# Fitting a minibinder to a hydrogenase surface

The surface this binder covers is a mostly helical patch on a Chloroflexota protein annotated as a hydrogenase, where leucines and a proline lie among charged side chains. The binder, 74 residues long, lays two helices against it.

Target sequence: MSKEVATDFLIIGYGNPLRHDDGAGPRVAEIVASWRLPNVRAISAHQLTPELTDALASAEVVIFVDARRTDPHAQPPADVTFTAIGAAEDRAGAADTHTSDPRRLLALTQRLYGRCPQAWLVSVPGVDFDFGESLSERARQGVEVALRRIRLLFTSR

Starting binder sequence: SKEEEKLEKKIEKLAKRAVKIGEKQGESVEEAIKYAIDTARLFFSFMGGYSDEEEERIIKKVEKKLEKYRKERR

Predicted complex (target, then binder):
Amino acid sequence: MSKEVATDFLIIGYGNPLRHDDGAGPRVAEIVASWRLPNVRAISAHQLTPELTDALASAEVVIFVDARRTDPHAQPPADVTFTAIGAAEDRAGAADTHTSDPRRLLALTQRLYGRCPQAWLVSVPGVDFDFGESLSERARQGVEVALRRIRLLFTSR
Amino acid sequence: SKEEEKLEKKIEKLAKRAVKIGEKQGESVEEAIKYAIDTARLFFSFMGGYSDEEEERIIKKVEKKLEKYRKERR
């Protein structure tokens, strides 16, 4: 019954690319996919869904990437955050919907496969969530920070 | 409806998988069924467009099918 681990790193970037900075996660995933690294898999999604549990169960490490709303005038400016996360069936913090909580998805994976990967959440600060496809300068810079940290994780462990 | 029937079958498949996981963890059949029902409820937390009444109806049908599974074991 145990799912065999087949992927060292799984990147799941999620958000709505038609809402400016909410596309930061999918953008990170697209770029990681373009690196074509062995044993690395990247998935872009609008939201987290149960179909992702199969990929999660096959991975040793998952990195979830999303965007969060931040104050464009904050002092100091908001930074990309890198947080170790685990399976949890209760929502934590100010998450808006059940369908986009990586902790709950990890819990579902554990329940369906008897395991889940070691997990990180990378949260890119965003300042513009209106309709549109381009990333703000703040979100673009956050995507670059996220990519540098993710690449270091792949090579340094 | 046809959509509800498809969802019911998906939930049943997930629930049966969860029963097997619960049993591998040393759970009794009764505990494994509860584990499976809790798993199905967690799955529903990712679904939109279903009322609490629709969710409960599907869960009850799946639970009834798992009760048959229970009767086939000792």

Every structure and outcome here comes from a model's prediction of the interface, with nothing measured at the bench.

The binder's second helix runs from Y35 and T39, beside target R111, to L42, F43, S45 and F46, which face the region around target P50, R104 and L108. Its first helix brings L14, R17 and I21 to the target stretch from L112 to G114, while binder K10 forms a salt bridge with target E51. Each mutant is made from, and compared with, the baseline, meaning the best design so far.

## 1. F43->S/F46->W

What happens when the second helix trades one phenylalanine for a small polar residue and another for a larger ring?

Result: Predicted affinity falls steeply. In the baseline, binder F43 rests on target P50 and L108, and F46 lies against P50, R104, L105 and L108. The mutant has no reliable pose, so its contacts cannot be read. Serine may leave nonpolar surface uncovered and tryptophan may crowd its neighbors, but the pair does not separate these effects.

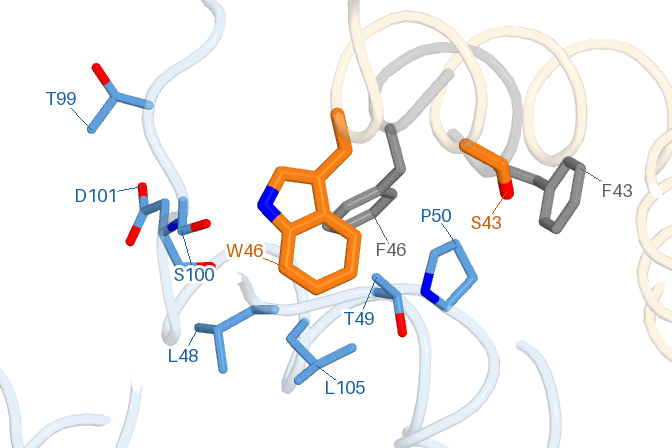
F43->S/F46->W near target P50, D101 and L105, with old side chains in gray, new ones in orange and target residues in blue. In every panel, a dashed line is a polar contact in that particular model; the text counts only contacts that most of the models share.

## 2. T39->I

Can isoleucine stand in for the threonine in the middle of the second helix?

Result: The mutant comes out far behind in the prediction. Binder T39 hydrogen-bonds to target R111 and nestles against R111 and L112. Isoleucine keeps the branched shape but is larger and lacks a hydroxyl. The model cannot place this mutant with confidence, which suggests the site needs threonine's polarity, its compactness or both.

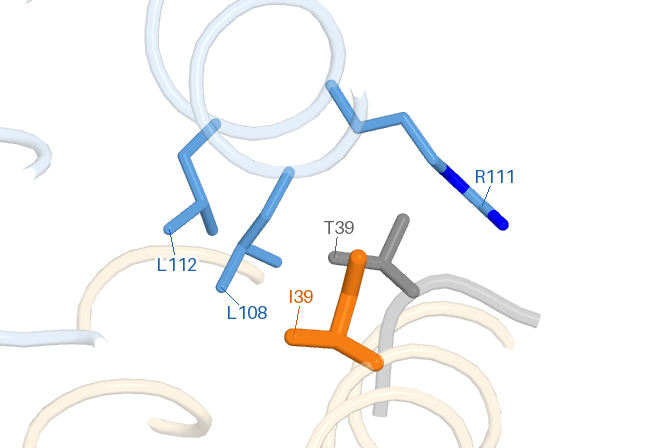
T39->I beside target L108, R111 and L112.

## 3. Y35->W

How does a larger aromatic group fare next to target R111?

Result: It underperforms badly in silico. Binder Y35 lies against R111 and hydrogen-bonds to it through its own backbone. Tryptophan could in principle do both, yet no dependable pose emerges. Its double ring may be the wrong shape here, though the contacts do not settle the cause.

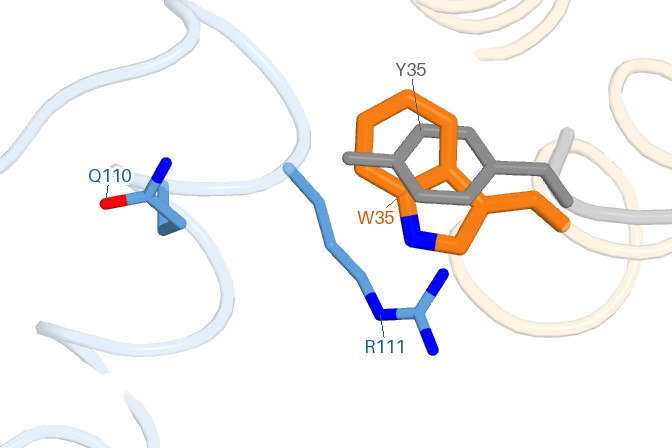
Y35->W, laid onto the earlier design's pose, with target Q110 and R111.

## 4. F43->Y

Does it matter if the ring at binder position 43 carries a hydroxyl?

Result: Predicted affinity is essentially unchanged. Tyrosine covers target P50 and L108 just as phenylalanine does. The shared ring appears to do the work, with the hydroxyl simply tolerated. The baseline keeps F43.

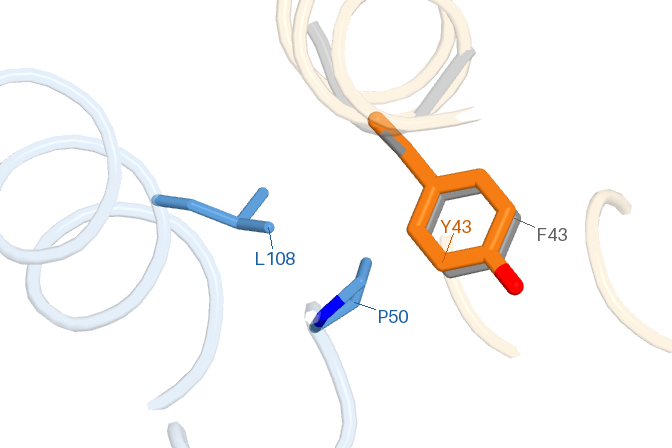
F43->Y with target P50 and L108.

## 5. R17->V/D38->L

What if a charged residue on each helix becomes hydrophobic?

Result: The pair is predicted to destabilize the complex severely. Binder R17 leans on target L112, while D38 only grazes R111. Valine has much less reach than arginine, and leucine removes a negative charge near the positive R111. Either could matter, but the mutant's placement is too uncertain to say which.

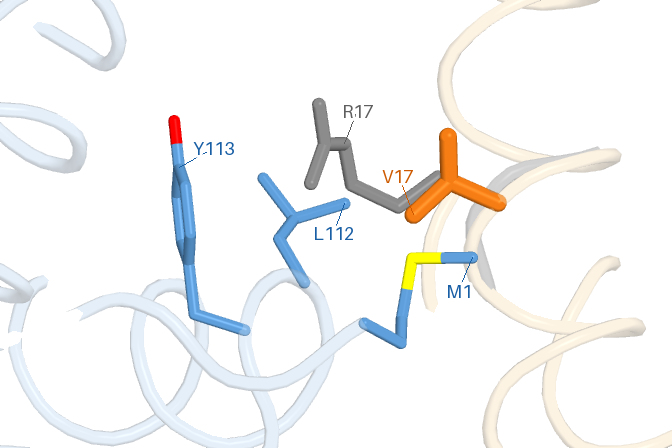
R17->V, laid onto the earlier design's pose, near target M1, L112 and Y113.

## 6. F46->W

What does tryptophan at binder position 46 do when F43 stays in place?

Result: Predicted affinity drops sharply, and the model finds no convincing arrangement. F46 sits among target P50, R104, L105 and L108, a setting that probably leaves little room for a second ring. This substitution alone is enough to cause a loss like that of mutant 1, which therefore says little about serine at 43.

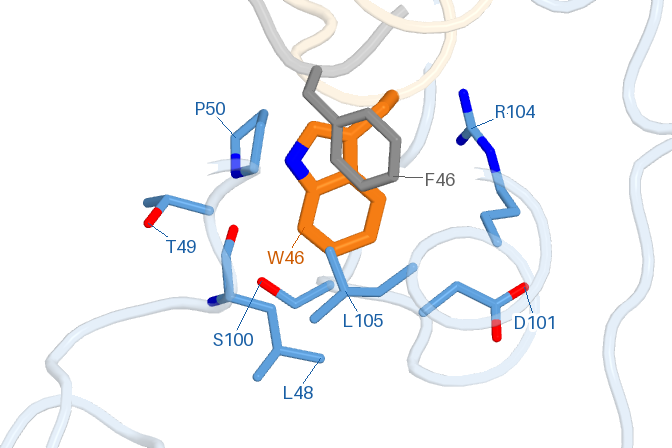
F46->W among target L48, P50, R104 and L105.

## 7. D38->E/T39->P

How does the second helix respond to a longer acid followed by a proline?

Result: The mutant underperforms by a wide margin in silico and has no trustworthy pose. Binder D38 hardly reaches target R111, whereas T39 bonds to it and also touches L112. Proline, like the earlier isoleucine, lacks the hydroxyl, and it tends to disrupt a helix. That makes it the likelier cause, although the glutamate is not tested alone.

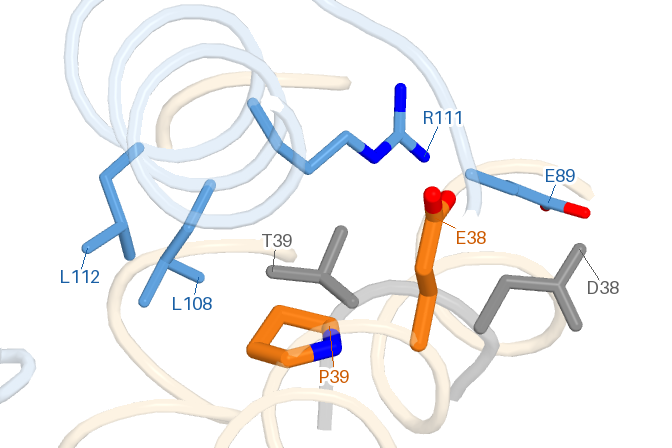
D38->E/T39->P near target E89, L108, R111 and L112.

## 8. L42->I/S45->Y

What comes of swapping a leucine for its isomer while enlarging a nearby serine?

Result: This pair lands far behind in the prediction. Binder L42 fits against target E89, A107 and L108, and S45 hydrogen-bonds to R104. Isoleucine branches closer to the backbone, and tyrosine carries its hydroxyl much farther out than serine. Both could disturb the fit, and without a credible pose neither can be singled out.

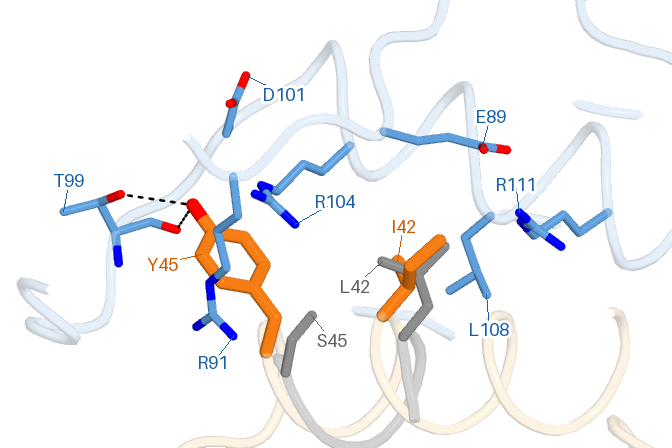
L42->I/S45->Y near target E89, R104 and L108.

## 9. L42->E

With target arginines nearby, does a negative charge suit binder position 42?

Result: Glutamate is predicted to destabilize the complex greatly, leaving the binder's position unresolved. The immediate neighbors of L42 are the nonpolar target residues A107 and L108 and the acidic E89. A carboxylate would plausibly be partly buried and repelled by E89, at a cost the arginines do not repay.

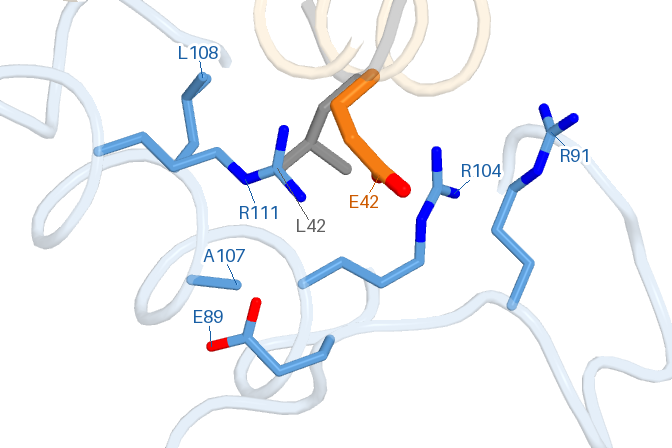
L42->E among target E89, R104, A107, L108 and R111.

## 10. F43->M

Can a flexible hydrophobic chain do the job of the ring at binder position 43?

Result: Predicted affinity falls, though less than for the earlier losses. F43 spans target P50 and L108, while the methionine mutant yields no secure pose. Since tyrosine is accepted here, the site seems to prefer a flat, rigid ring, which can stack on proline.

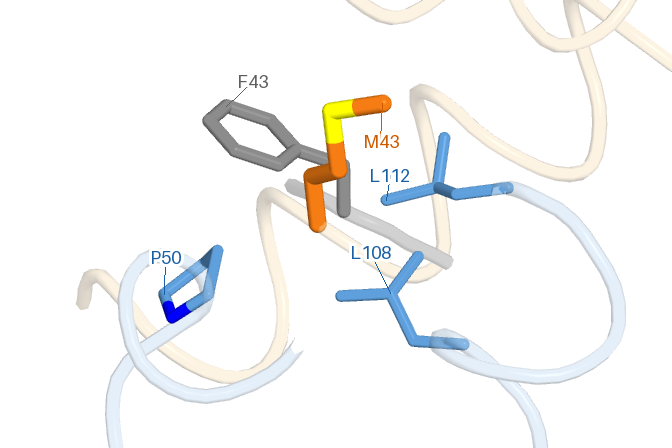
F43->M with target P50, L108 and L112.

## 11. R17->I/A18->Y

What follows from placing two bulky, uncharged residues side by side on the first helix?

Result: The mutant comes out a long way behind in the prediction, with its docking uncertain. Binder R17 contacts target L112, and A18 only brushes R111. Tyrosine may not fit where alanine sits, or isoleucine may fail to replace arginine's long chain. Both mutants lacking R17 fare poorly, but each carries a second substitution.

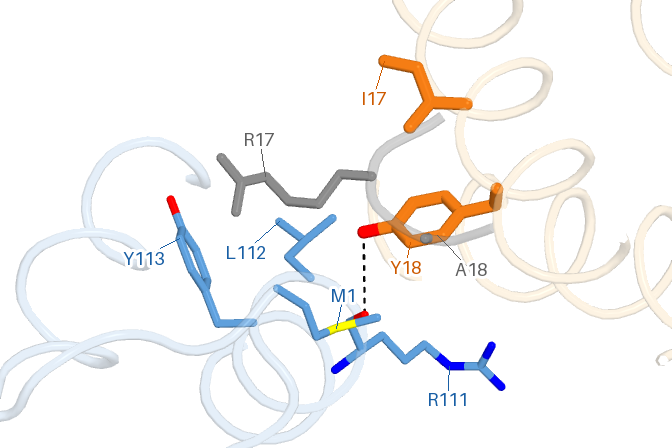
A18->Y and R17->I near target R111, L112 and Y113.

## 12. I21->V

What is the effect of trimming one carbon from an isoleucine on the first helix?

Result: Predicted affinity rises. Binder I21 touches target Y113 and G114, whereas valine keeps only the Y113 contact. Elsewhere, binder Y35 gains a hydrogen bond to the backbone of target R111. The smaller residue may let the helices settle into a position that allows this bond. V21 joins the baseline.

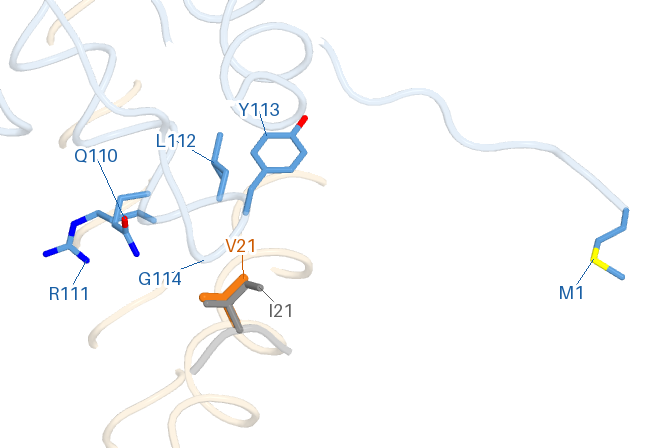
I21->V near target R111, Y113 and G114.

## 13. F46->L

How does a smaller, nonaromatic side chain behave at binder position 46?

Result: The mutant outperforms the baseline in silico. Leucine retains phenylalanine's contacts with target P50, R104, L105 and L108. In addition, binder L42 now reaches R104, and binder M47 meets P50. Leucine ranks above phenylalanine and tryptophan far below, suggesting a tight site where less bulk lets the helix sit closer. L46 is carried forward with V21.

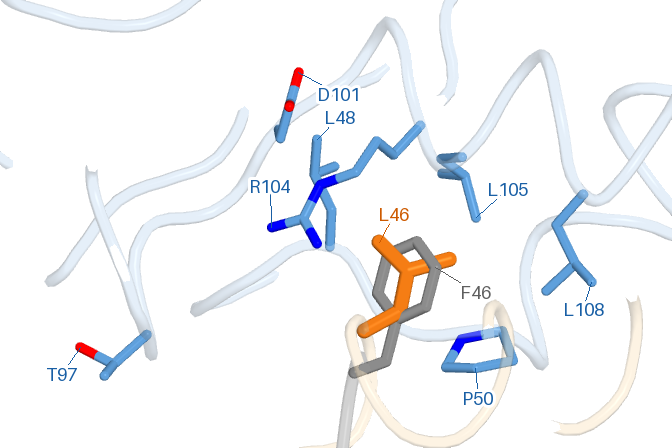
F46->L among target P50, R104, L105 and L108.

## 14. L14->A/F43->Y

What happens when a first-helix leucine shrinks to alanine and tyrosine is tried again at 43?

Result: Together they are predicted to stabilize the complex. Binder L14 presses on target L112, which alanine scarcely reaches, and Y43 keeps the ring's contacts with P50 and L108. These contacts do not explain the gain. F43->Y was neutral on an earlier baseline, but L14->A is not tested alone, so the credit belongs to the pair. Both enter the baseline.

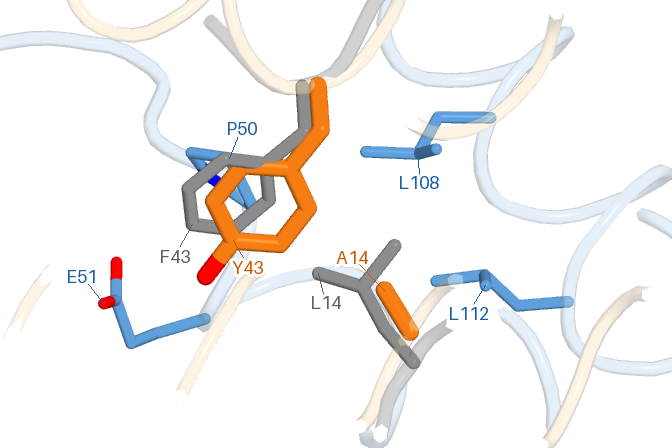
L14->A/F43->Y near target P50, E51, L108 and L112.

## 15. Y35->F

Does the hydroxyl of binder Y35 make a difference?

Result: Without it, predicted affinity falls. Phenylalanine still lies against target R111, and the hydrogen bond from the binder's backbone survives. What disappears is the side chain's bond to the backbone of R111, the one that appeared with V21. This points to a useful role for the hydroxyl, and Y35 stays.

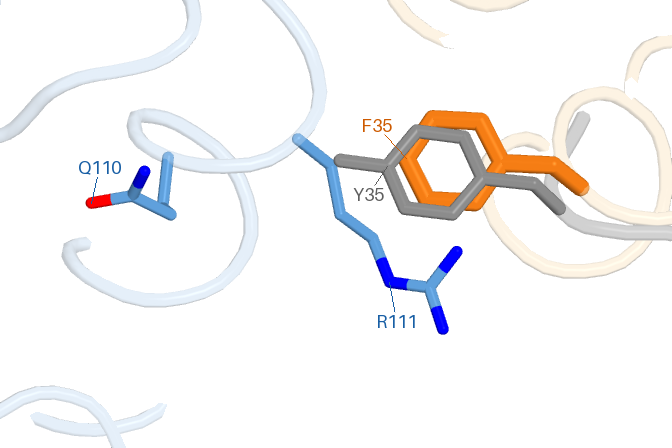
Y35->F beside target Q110 and R111.

## 16. M47->V

Is the length of the side chain at binder position 47 important?

Result: The mutant draws roughly level with the baseline in the prediction. Valine touches target P50 as methionine does, so a short hydrophobic group seems sufficient. The baseline retains M47.

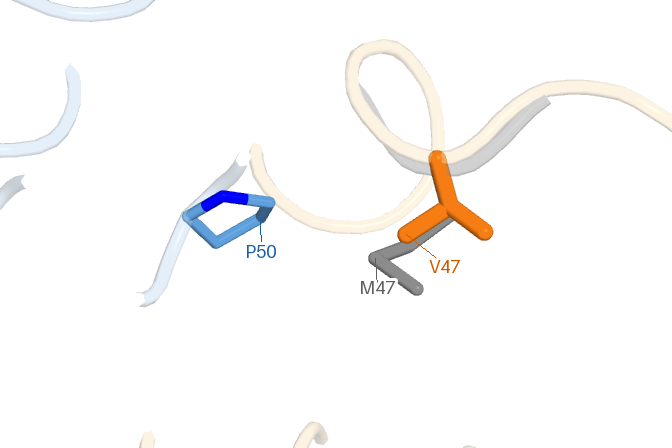
M47->V next to target P50.

## The resulting design

The best design overall is mutant 14, which carries L14->A/I21->V/F43->Y/F46->L. It comes out far ahead of the starting binder in the prediction, and its interface is modelled with confidence.

Final binder sequence: SKEEEKLEKKIEKAAKRAVKVGEKQGESVEEAIKYAIDTARLYFSLMGGYSDEEEERIIKKVEKKLEKYRKERR

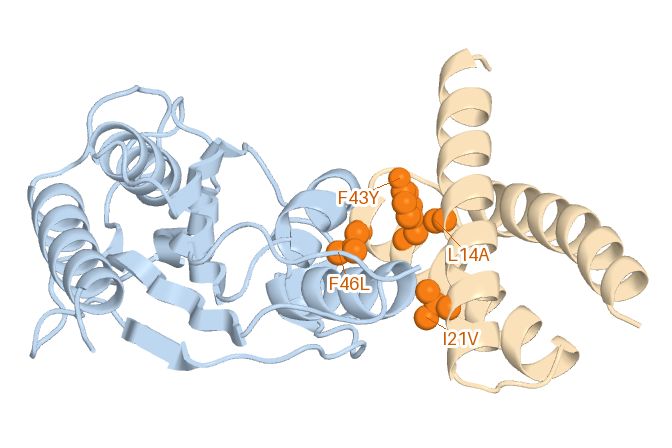
The whole final complex, with the target in pale blue, the binder in pale orange and side chains that differ from the start as orange spheres.

## What this target wants from a binder

The predictions favor a closely fitted second helix. Around target P50 and L108, they prefer leucine at binder position 46 and an aromatic ring, phenylalanine or tyrosine, at 43. Leucine at 42 covers target A107 and L108, while either methionine or valine serves at 47.

At target R111, they favor side chains that both pack and hydrogen-bond: tyrosine at binder position 35 and threonine at 39. On the first helix, valine is preferred to isoleucine at 21, and alanine at 14 does well in combination with Y43. Binder R17 against target L112 and Y113, and binder K10 paired with target E51, persist in the final model, though neither is tested alone.

The predictions argue against tryptophan at 35 or 46, isoleucine at 39, glutamate at 42 and methionine at 43. Proline at 39 is also suspect, on the evidence of a paired substitution. No mutant that adds appreciable bulk comes out ahead, and every computed gain includes a smaller side chain.